The target was 4-diphosphocytidyl-2c-methyl-d-erythritol synthase from Cytophagales: MKVCALLLAAGASSRLGRPKQLLEKEGRSLLQLSIETALVAELDPVFVVLGAREAEIRAQIRQQPVQLIYNPDWQEGIGSSIREGIKHIMEAGSYSAVVIMLCDQLLISAAHLQSLVKAYQQQQIPVVATSYQDQAGVPALFDQSFFPHLKQLSGDTGARKLISQHRDKVQLIQYEAAGVDIDTAEDALRAGLT

The starting binder was a nanobody: QVQLVESGGGLVQAGGSLRLSCAASGFTVSSNRMYWYRQAPGKEREWVAAINAKYDRTEYADSVKGRFTISRDNAKNTVYLQMNSLKPEDTAVYYCYVIINGRYWGQGTQVTVSA

Predicted structure:
Amino acid sequence: MKVCALLLAAGASSRLGRPKQLLEKEGRSLLQLSIETALVAELDPVFVVLGAREAEIRAQIRQQPVQLIYNPDWQEGIGSSIREGIKHIMEAGSYSAVVIMLCDQLLISAAHLQSLVKAYQQQQIPVVATSYQDQAGVPALFDQSFFPHLKQLSGDTGARKLISQHRDKVQLIQYEAAGVDIDTAEDALRAGLT
Amino acid sequence: QVQLVESGGGLVQAGGSLRLSCAASGFTVSSNRMYWYRQAPGKEREWVAAINAKYDRTEYADSVKGRFTISRDNAKNTVYLQMNSLKPEDTAVYYCYVIINGRYWGQGTQVTVSA
């Protein structure tokens, strides 16, 4: 059973004024830390979707053991990045499931990602989502049966909407730290990022 | 069955050129990021170059930038490393590498650059 990761890193970070993917904590960028978390969780390969400022971001991770996906439609919104990511995953190999994750959720642990995979393996339910603040969202595991749904995403429609539309097929794992994300300069300062 | 087979290594004088080939089977090179690594005697294996899927954006280690070019031929399912202006410090076993449903290395091909 092969479970890969789709790491979404295509956004422009307009409010931050520089790519959030490159913000650093203790000498490692958010994107580097997210890749490592996925790899420690034994999600392999890690597929990274780039868009805004892709050449700059790509240069920082150029030798890391990941697959790179460029989404030329990144300005359309996060749905387009998921669509392009899933198309590439389906072309690259045969995978049982994907864990969709963001690079700005600094507090996501490898143990949490592993819990999504374990629940999937044990319950045979096609979606395992993270629950926080009475919401369900990413990181979320989707079985290959959901790849057609993910490929249809566009614009700003993300994985959360798909999760809510299919709640009868979703298992939730509670993880409140998933609610902490980096979106503004204040967030970055508060988290000790530079 | 994913398999990578390198060829094209050999002995060459400094300043010379070689082209390495990596024939792939069991997957499509056009759909996967491909790498070249090398390992000199007594040293750790080091990254040399990468080529991305679908768009021809390439990355190089600083030590080879401007001298080496990675490319691919999708019809032959093959990745190349063109090595120009070779130096004795380029002497190493060169490996092709891919990550798909696992991590796959070729057997390697020896490149020896004499002074």
């Amino acid at each position: 059973m092969k479970v890969c990761a789709l790491l979404l890193a295509a956004g422009a970070s307009s409010r931050l004024g520089r790519p959030k993917q490159l913000l650093e904590k203790e000498g490692r960028s958010l994107l580097q830390l997210s890749i490592e978390t996925a790899l420690v969780a034994e999600l392999d390969p890690v597929f990274v979707v780039l868009g805004a400022r892709e050449a700059e971001i790509r240069a920082q991770i150029r030798q890391q053991p990941v697959q790179l996906i460029y989404n030329p439609d990144w300005q359309e919104g996060i749905g387009s990045s998921i669509r392009e990511g899933i198309k590439h995953i389906m072309e690259a190999g045969s995978y049982s499931a994907v864990v969709i994750m963001l690079c700005d959720q600094l507090l996501i642990s490898a143990a949490h990602l592993q819990s999504l995979v374990k629940a999937y393996q044990q319950q045979q339910i096609p979606v395992v989502a993270t629950s926080y603040q009475d919401q369900a969202g990413v990181p979320a595991l989707f079985d290959q049966s959901f790849f057609p749904h993910l490929k249809q995403l566009s614009g700003d429609t993300g994985a959360r909407k798909l999760i809510s539309q299919h709640r009868d097929k979703v298992q939730l794992i509670q993880y409140e730290a998933a609610g902490v994300d980096i979106d503004t300069a204040e967030d970055a300062l508060r988290a000790g990022l530079t | 069955q994913v398999q990578l087979v390198e060829s094209g290594g050999g002995l060459v004088q400094a300043g010379g050129s070689l082209r390495l080939s990596c024939a792939a089977s069991g997957f499509t090179v056009s759909s996967n990021r491909m790498y070249w690594y090398r390992q000199a005697p007594g040293k750790e294996r080091e990254w040399v170059a990468a080529i991305n899927a679908k768009y021809d954006r390439t990355e190089y280690a600083d030590s080879v930038k401007g001298r080496f070019t990675i490319s691919r031929d999708n019809a032959k399912n093959t990745v190349y490393l063109q090595m120009n202006s070779l130096k004795p410090e380029d002497t190493a076993v060169y490996y092709c590498y891919v990550i798909i449903n696992g991590r796959y290395w070729g057997q390697g091909t020896q490149v020896t650059v004499s002074a």

Residues are numbered sequentially along each chain, not by an antibody scheme. Every structure and outcome described here was computed, and none was confirmed by experiment.

The site centred on a target strand, Q67 to Y70, with the loop R62 to V66 leading into it. Around this lay a helical patch bearing E54 and R58, another bearing H88, E91 and A92, and the loop residues K2, D44, P45 and Y95. The nanobody's CDR1 met the strand and its loop, CDR2 formed salt bridges with both helical patches, and CDR3 reached the other loops. Each round edited the best design so far, called the template.

Round 1 introduced R33Q in CDR1, and predicted binding to the target was essentially unaltered. The arginine had packed against target Q67 and L68 and hydrogen-bonded to the backbone of target R62. Glutamine gave these up, kept the main-chain bond to target Q67 and found a new bond to the backbone of target L68. Binder Y35 and Y55 also lost contacts. A neutral polar side chain apparently could serve here, but the template stayed as it was.

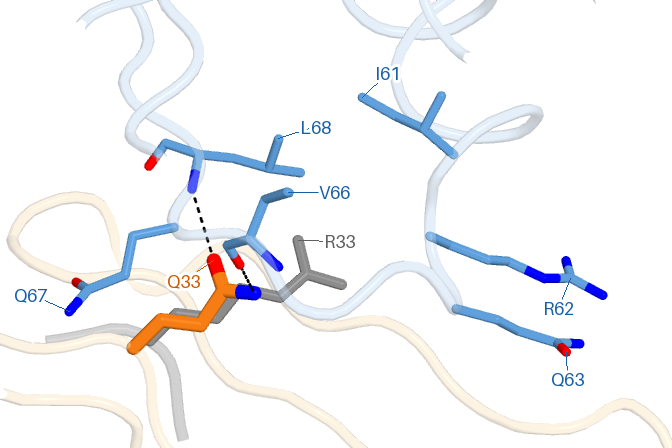
R33Q beside target R62, Q67 and L68, with the old side chain in gray, the new one in orange and target residues in blue. Here and below, any dashes link polar atoms that lie close in one sampled model; a bond that most other predictions lack is treated as absent in the text.

In round 2, relative to the template, Y55S in CDR2 weakened the predicted association. The tyrosine had rested against target Y70, and with serine the binder could not be placed reliably. A small hydroxyl side chain offers little surface to an aromatic neighbour, which may explain the loss. The edit was dropped.

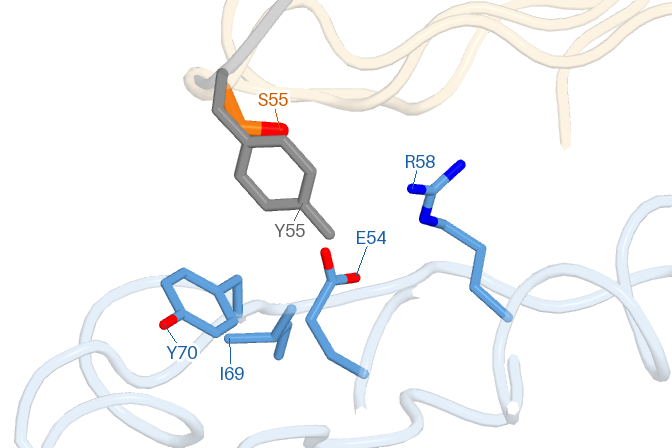
Y55S laid onto the earlier design's pose, near target I69 and Y70.

Round 3 paired S31F in CDR1 with N101Q in CDR3, and the modelled complex was likely much tighter than the template's. S31 had only grazed the target helix, whereas phenylalanine lay against target E91 and A92 while its main chain bonded to target H88. Q101 kept the asparagine's packing on target K2, added target Y95, and moved its hydrogen bond from the backbone of target S94 to that of D44. Binder R33 and Y60 gained bonds to the loop before the strand. A broader nonpolar surface and a longer amide could each have helped, and both were carried into the new template.

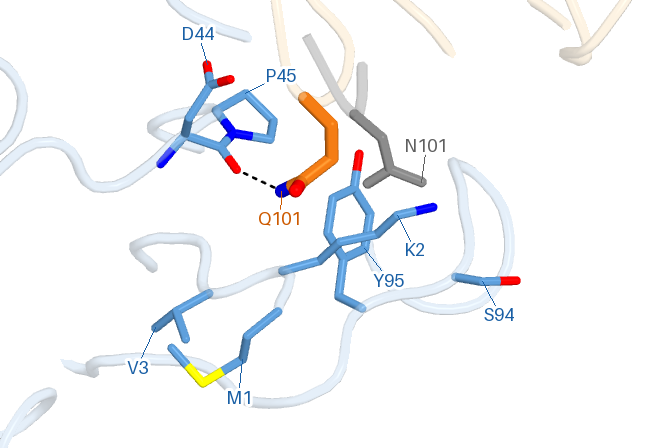
N101Q among target K2, D44, S94 and Y95.

With Y55S and Q101R in round 4, the predicted association seemed to deteriorate sharply. No dependable pose emerged to show what replaced the contacts of Y55 with target Y70, or of Q101 with target K2, D44 and Y95. Y55S had already been costly alone, and arginine near target K2 may have added charge repulsion. Neither was kept.

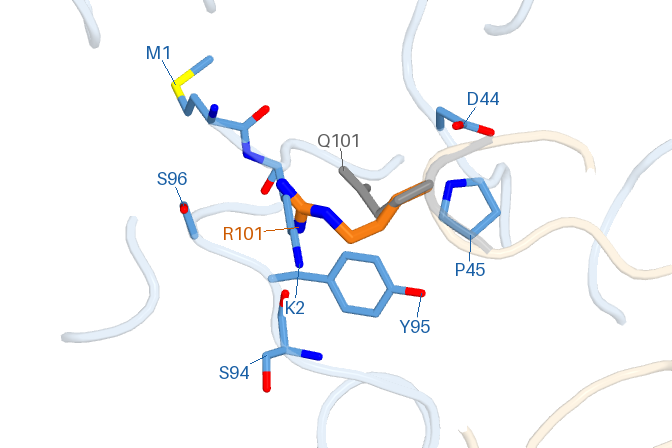
Q101R laid onto the earlier design's pose, near target K2, D44 and Y95.

Round 5 engineered in F31T and I100R, giving the target what was predicted to be a looser partner. Threonine packed on target E91 and bonded to its backbone, but lost the phenylalanine's contacts with target H88 and A92. In CDR3, R100 reached the backbone of target A92, where isoleucine had made little contact. The bonds that binder R33, Y60 and Q101 had gained in round 3 disappeared, so the new polar contacts probably did not cover the losses. The template stood.

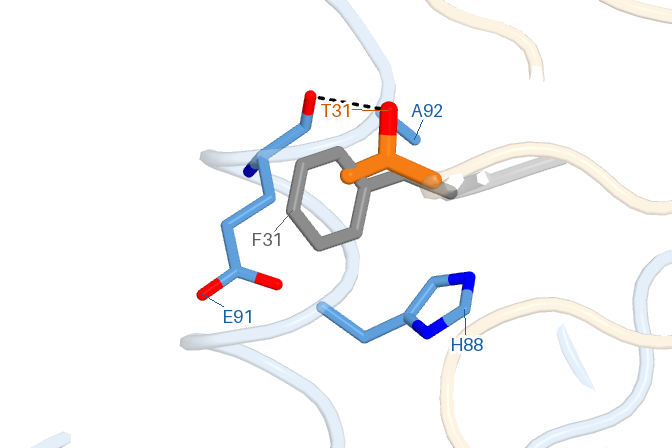
F31T beside target H88, E91 and A92.

For round 6, the model suggested that F31S with G102K left affinity far lower than before. Serine retained the contacts with target H88 and E91 but no longer covered A92. In CDR3, the main chain of G102 had bonded to target D44, while lysine made no lasting contact, and binder R33 lost backbone bonds too. Glycine can adopt conformations that other residues resist, so replacing it may have distorted the loop, though the smaller residue at 31 could share the blame. Both were discarded.

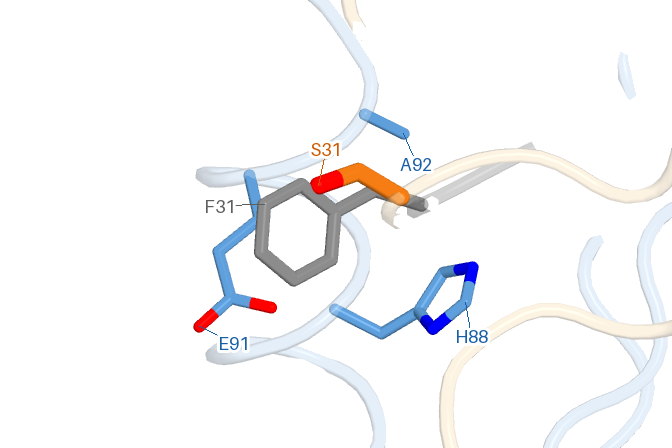
F31S beside target H88, E91 and A92.

Following R57Y in round 7, predicted binding was reduced. This CDR2 arginine had packed on target E54 and R58, forming a salt bridge with the first despite the like charge of the second. Tyrosine kept only the packing on target R58, and binder E59 stopped packing there. The salt bridge seemed to be worth more than relief from the repulsion, and R57 stayed.

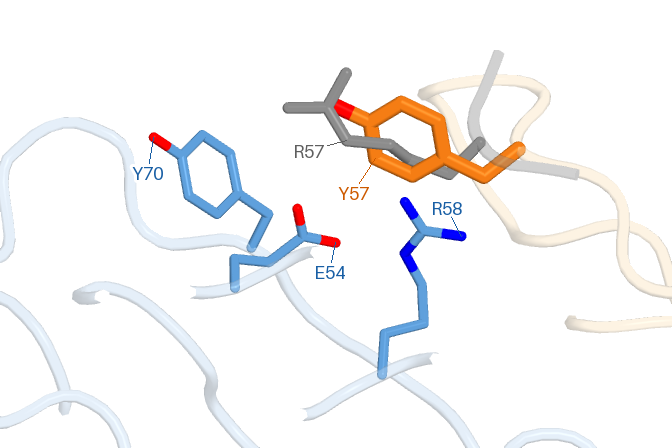
R57Y near target E54, R58 and Y70.

In round 8, F31Y and Q101K together weakened the predicted association relative to the template. Tyrosine behaved much like phenylalanine, apart from losing target A92. Lysine still packed on target K2 and Y95, but bonded to the backbone of target S94 instead of D44, and binder G102 also let go of D44. The shift in CDR3 was a plausible cause, although the pair could not be separated. Neither went forward.

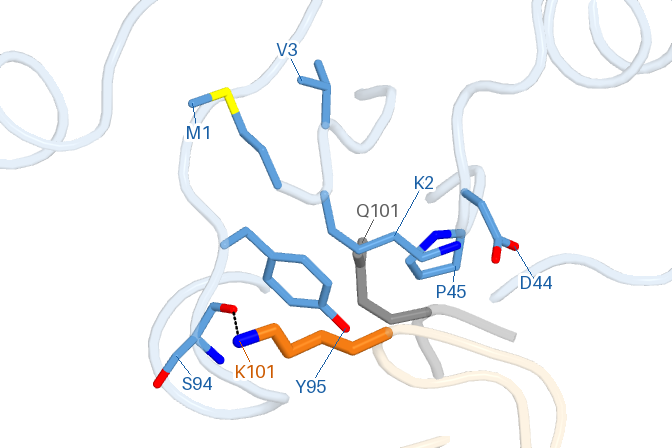
Q101K among target K2, D44, S94 and Y95.

The binder bearing F31M and I99K, in round 9, was computed to form a looser complex than the template. Methionine preserved the contacts at 31 and added packing on target H88. In CDR3, K99 kept the isoleucine's packing on target P65 and its main-chain bond to Q67, and gained a salt bridge to target D44. Binder N32, however, lost its hold on target Q67 and A92. That loss, or the cost of drawing a charge out of water beside a proline, may have outweighed the salt bridge. The template was retained.

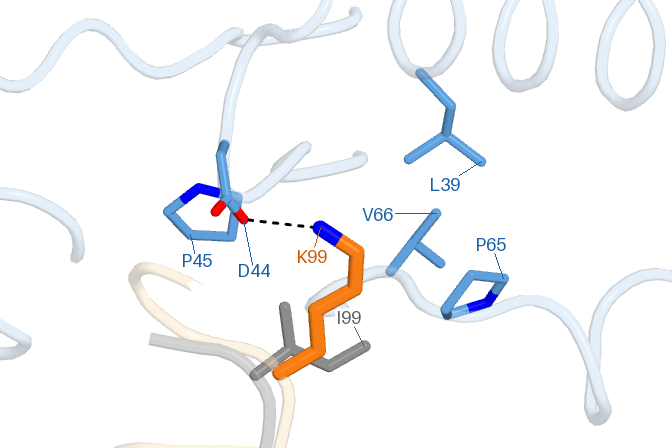
I99K near target D44, P45 and P65.

With T58E in round 10, the modelled association seemed to deteriorate. The main chain of this CDR2 threonine had bonded to target R58, but glutamate made no consistent contact, even with that positive charge in the area. Binder R33 and Q101 lost bonds to target Q64 and D44. The local contacts did not explain such distant changes, and the edit was set aside.

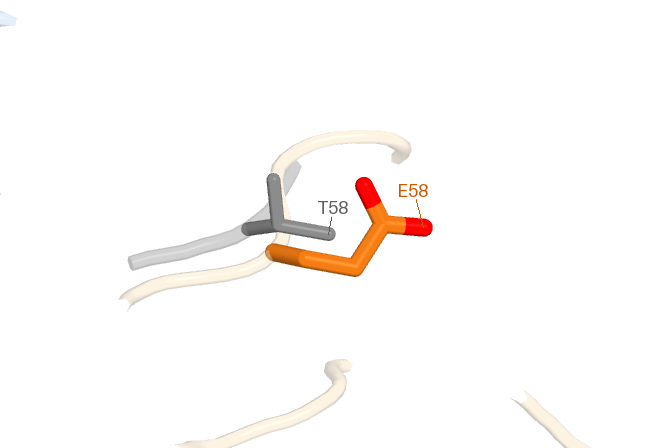
T58E, with no target residue close enough to be drawn.

Round 11 put Q101R and R103L into CDR3, and the target was predicted to find this a much looser partner. The complex could not be modelled with confidence. Both original residues had engaged target D44, Q101 through a backbone hydrogen bond and R103 through a salt bridge that leucine cannot form. Disturbing both may have unseated the loop. Neither edit was adopted.

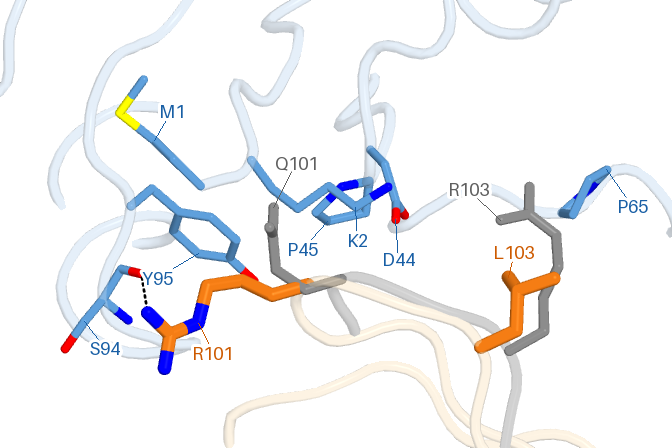
Q101R and R103L near target K2, D44, P65 and Y95.

In round 12, the model suggested that Y35H in CDR1 left affinity higher than before. Tyrosine had bonded to the backbone of target Q64 and V66, whereas histidine merely brushed target R62. Elsewhere, the main chain of binder I100 gained a bond to target Y95. The smaller ring may have let the binder settle differently, but the contacts alone did not account for the gain. Y35H joined the template.

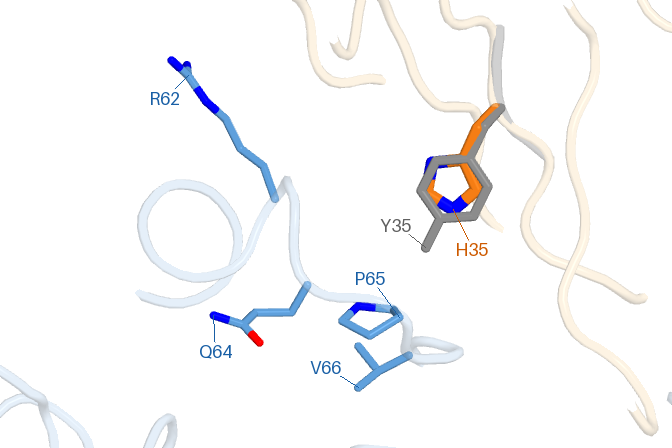
Y35H near target R62, Q64 and V66.

Following R33E and E59D in round 13, predicted binding was greatly reduced, and no trustworthy pose remained. R33 had been bonding to the backbone of target R62, Q64 and V66. Arginine and glutamine can donate hydrogen bonds to backbone carbonyls, but a charged glutamate cannot. In CDR2, E59 had packed on target R58 and R62 and formed a salt bridge with R58, which the shorter aspartate might struggle to reach. Either could have been responsible, and both were rejected.

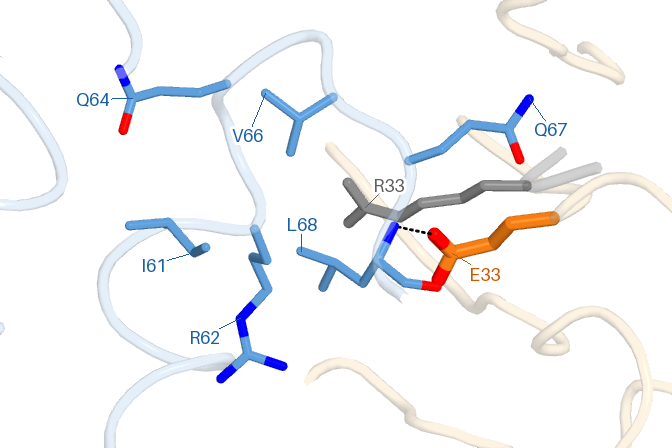
R33E near target R62, Q64, V66 and Q67.

Round 14 combined N32L and Q101R, which greatly weakened the predicted association relative to the template. In CDR1, leucine packed on target Q67 and A92 but could not reproduce the asparagine's hydrogen bonds to them. R101 lost the bond to target D44 and set its positive charge close to target K2, supporting the earlier suspicion of repulsion. Binder F31 also slipped off target A92. The template did not change.

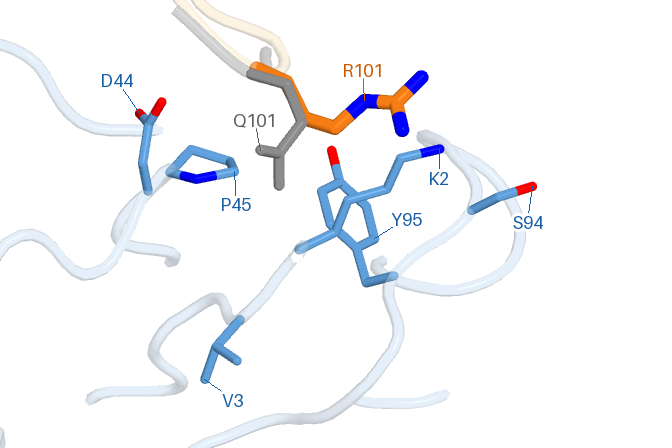
Q101R among target K2, D44 and Y95.

With T58W and I99V, in round 15, the modelled complex was likely tighter than the template's. Tryptophan gave up the main-chain bond to target R58 and hardly touched it. Valine kept the isoleucine's contacts with target P65 and Q67 and also packed on target P45, a suitable neighbour for a compact nonpolar group. Binder N32 lost its bond to target Q67, but CDR2 made new contacts: binder N52 bonded to the backbone of target L68, and binder Y55 packed on target I69 and bonded to E84. The benefit may thus have been partly indirect. Both edits entered the template.

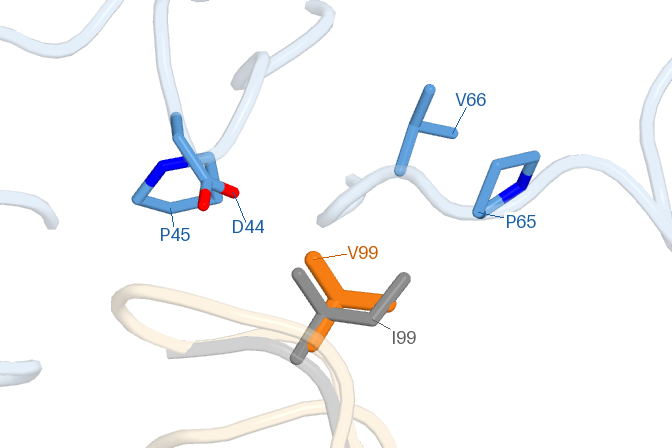
I99V near target P45, P65 and V66.

With V99G and R103W in round 16, the predicted association seemed to fall off steeply, leaving the binder without a reliable placement. Glycine removed the side chain that had lain against target P45 and P65, and probably made CDR3 more flexible. R103 by then only skimmed target L39 and P65, though tryptophan's bulk could have interfered. Both were dropped.

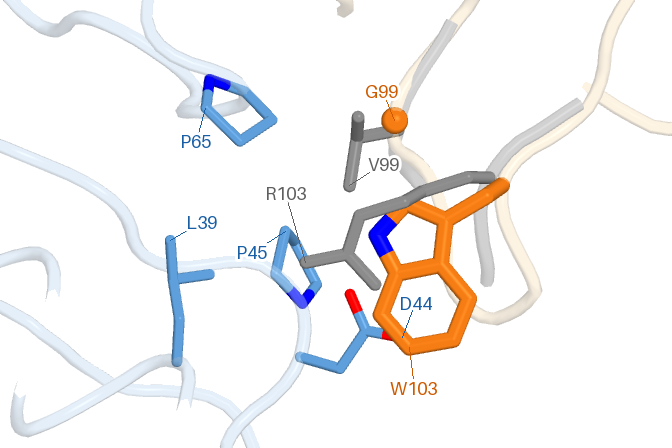
V99G and R103W laid onto the earlier design's pose, near target L39, P45 and P65.

Round 17 brought in F31K and R103E, and the target was expected to find the result a far looser partner. Lysine formed a salt bridge with target E91 but gave up the packing there and the main-chain bond to target H88. E103 had almost no contact, although its charge would not suit the region of target D44. Binder N32, R33 and N52 each lost a contact, while N32 regained target Q67. As in round 9, a new salt bridge did not rescue the design, and the template stood.

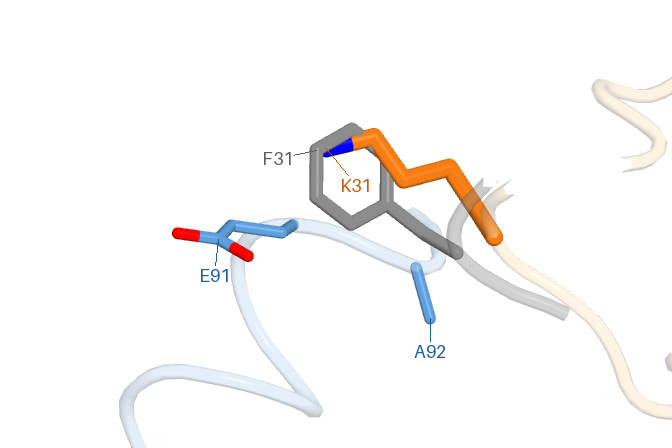
F31K beside target E91 and A92.

In round 18, the model suggested that F31Y with N52M left affinity about where it was. Tyrosine kept the contacts at 31 and added packing on target H88 and A92. In CDR2, methionine lost the asparagine's bond to the backbone of target L68, while binder K54 and Y55 lost their polar links to target E91 and E84. Gains and losses may have cancelled, and the edits were not taken up.

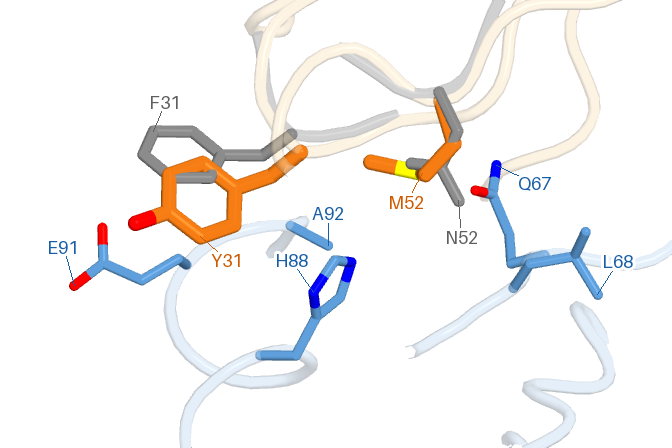
F31Y and N52M near target L68, H88, E91 and A92.

The best design was therefore the template from round 15, carrying S31F, Y35H, T58W, I99V and N101Q. It had a confidently modelled interface and was predicted to bind far better than the starting nanobody.

Its sequence was: QVQLVESGGGLVQAGGSLRLSCAASGFTVSFNRMHWYRQAPGKEREWVAAINAKYDRWEYADSVKGRFTISRDNAKNTVYLQMNSLKPEDTAVYYCYVVIQGRYWGQGTQVTVSA

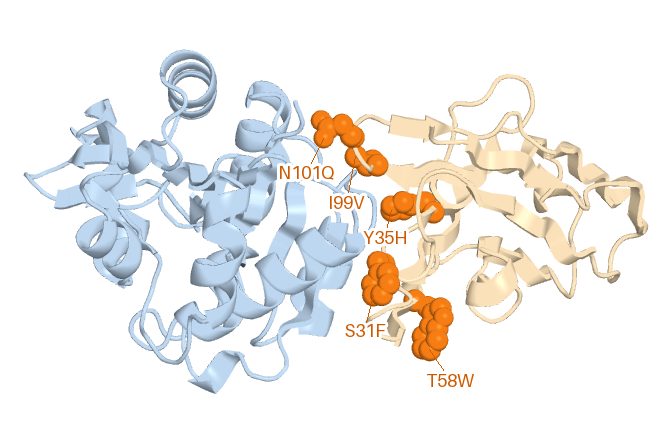
The final complex, with the target in pale blue, the binder in pale orange and the side chains that differ from the start as orange spheres.

For this target, the predictions favored an aromatic residue at binder position 31 against the H88 to A92 helix, asparagine at 32, and a hydrogen-bond donor at 33 facing the backbone of the target strand and its loop. They preferred histidine to tyrosine at 35. In CDR2 they favored tyrosine at 55 against target Y70 and arginine at 57 opposite target E54, with binder K54 and E59 supplying further salt bridges. In CDR3 they favored a compact hydrophobic residue at 99 against target P45 and P65, neutral glutamine at 101 beside target K2, and glycine at 102 by target D44. Tryptophan at 58 accompanied a gain without a clear role of its own.

The predictions disfavored serine at 55, tyrosine at 57 and glutamate at 58, each tested alone. Evidence from paired edits also argued against positive charge at 101, acid at 33, small or charged residues at 31, and lysine or glycine at 99. Overall, they favored close packing and hydrogen bonds to the target's backbone over new salt bridges gained at the expense of those contacts.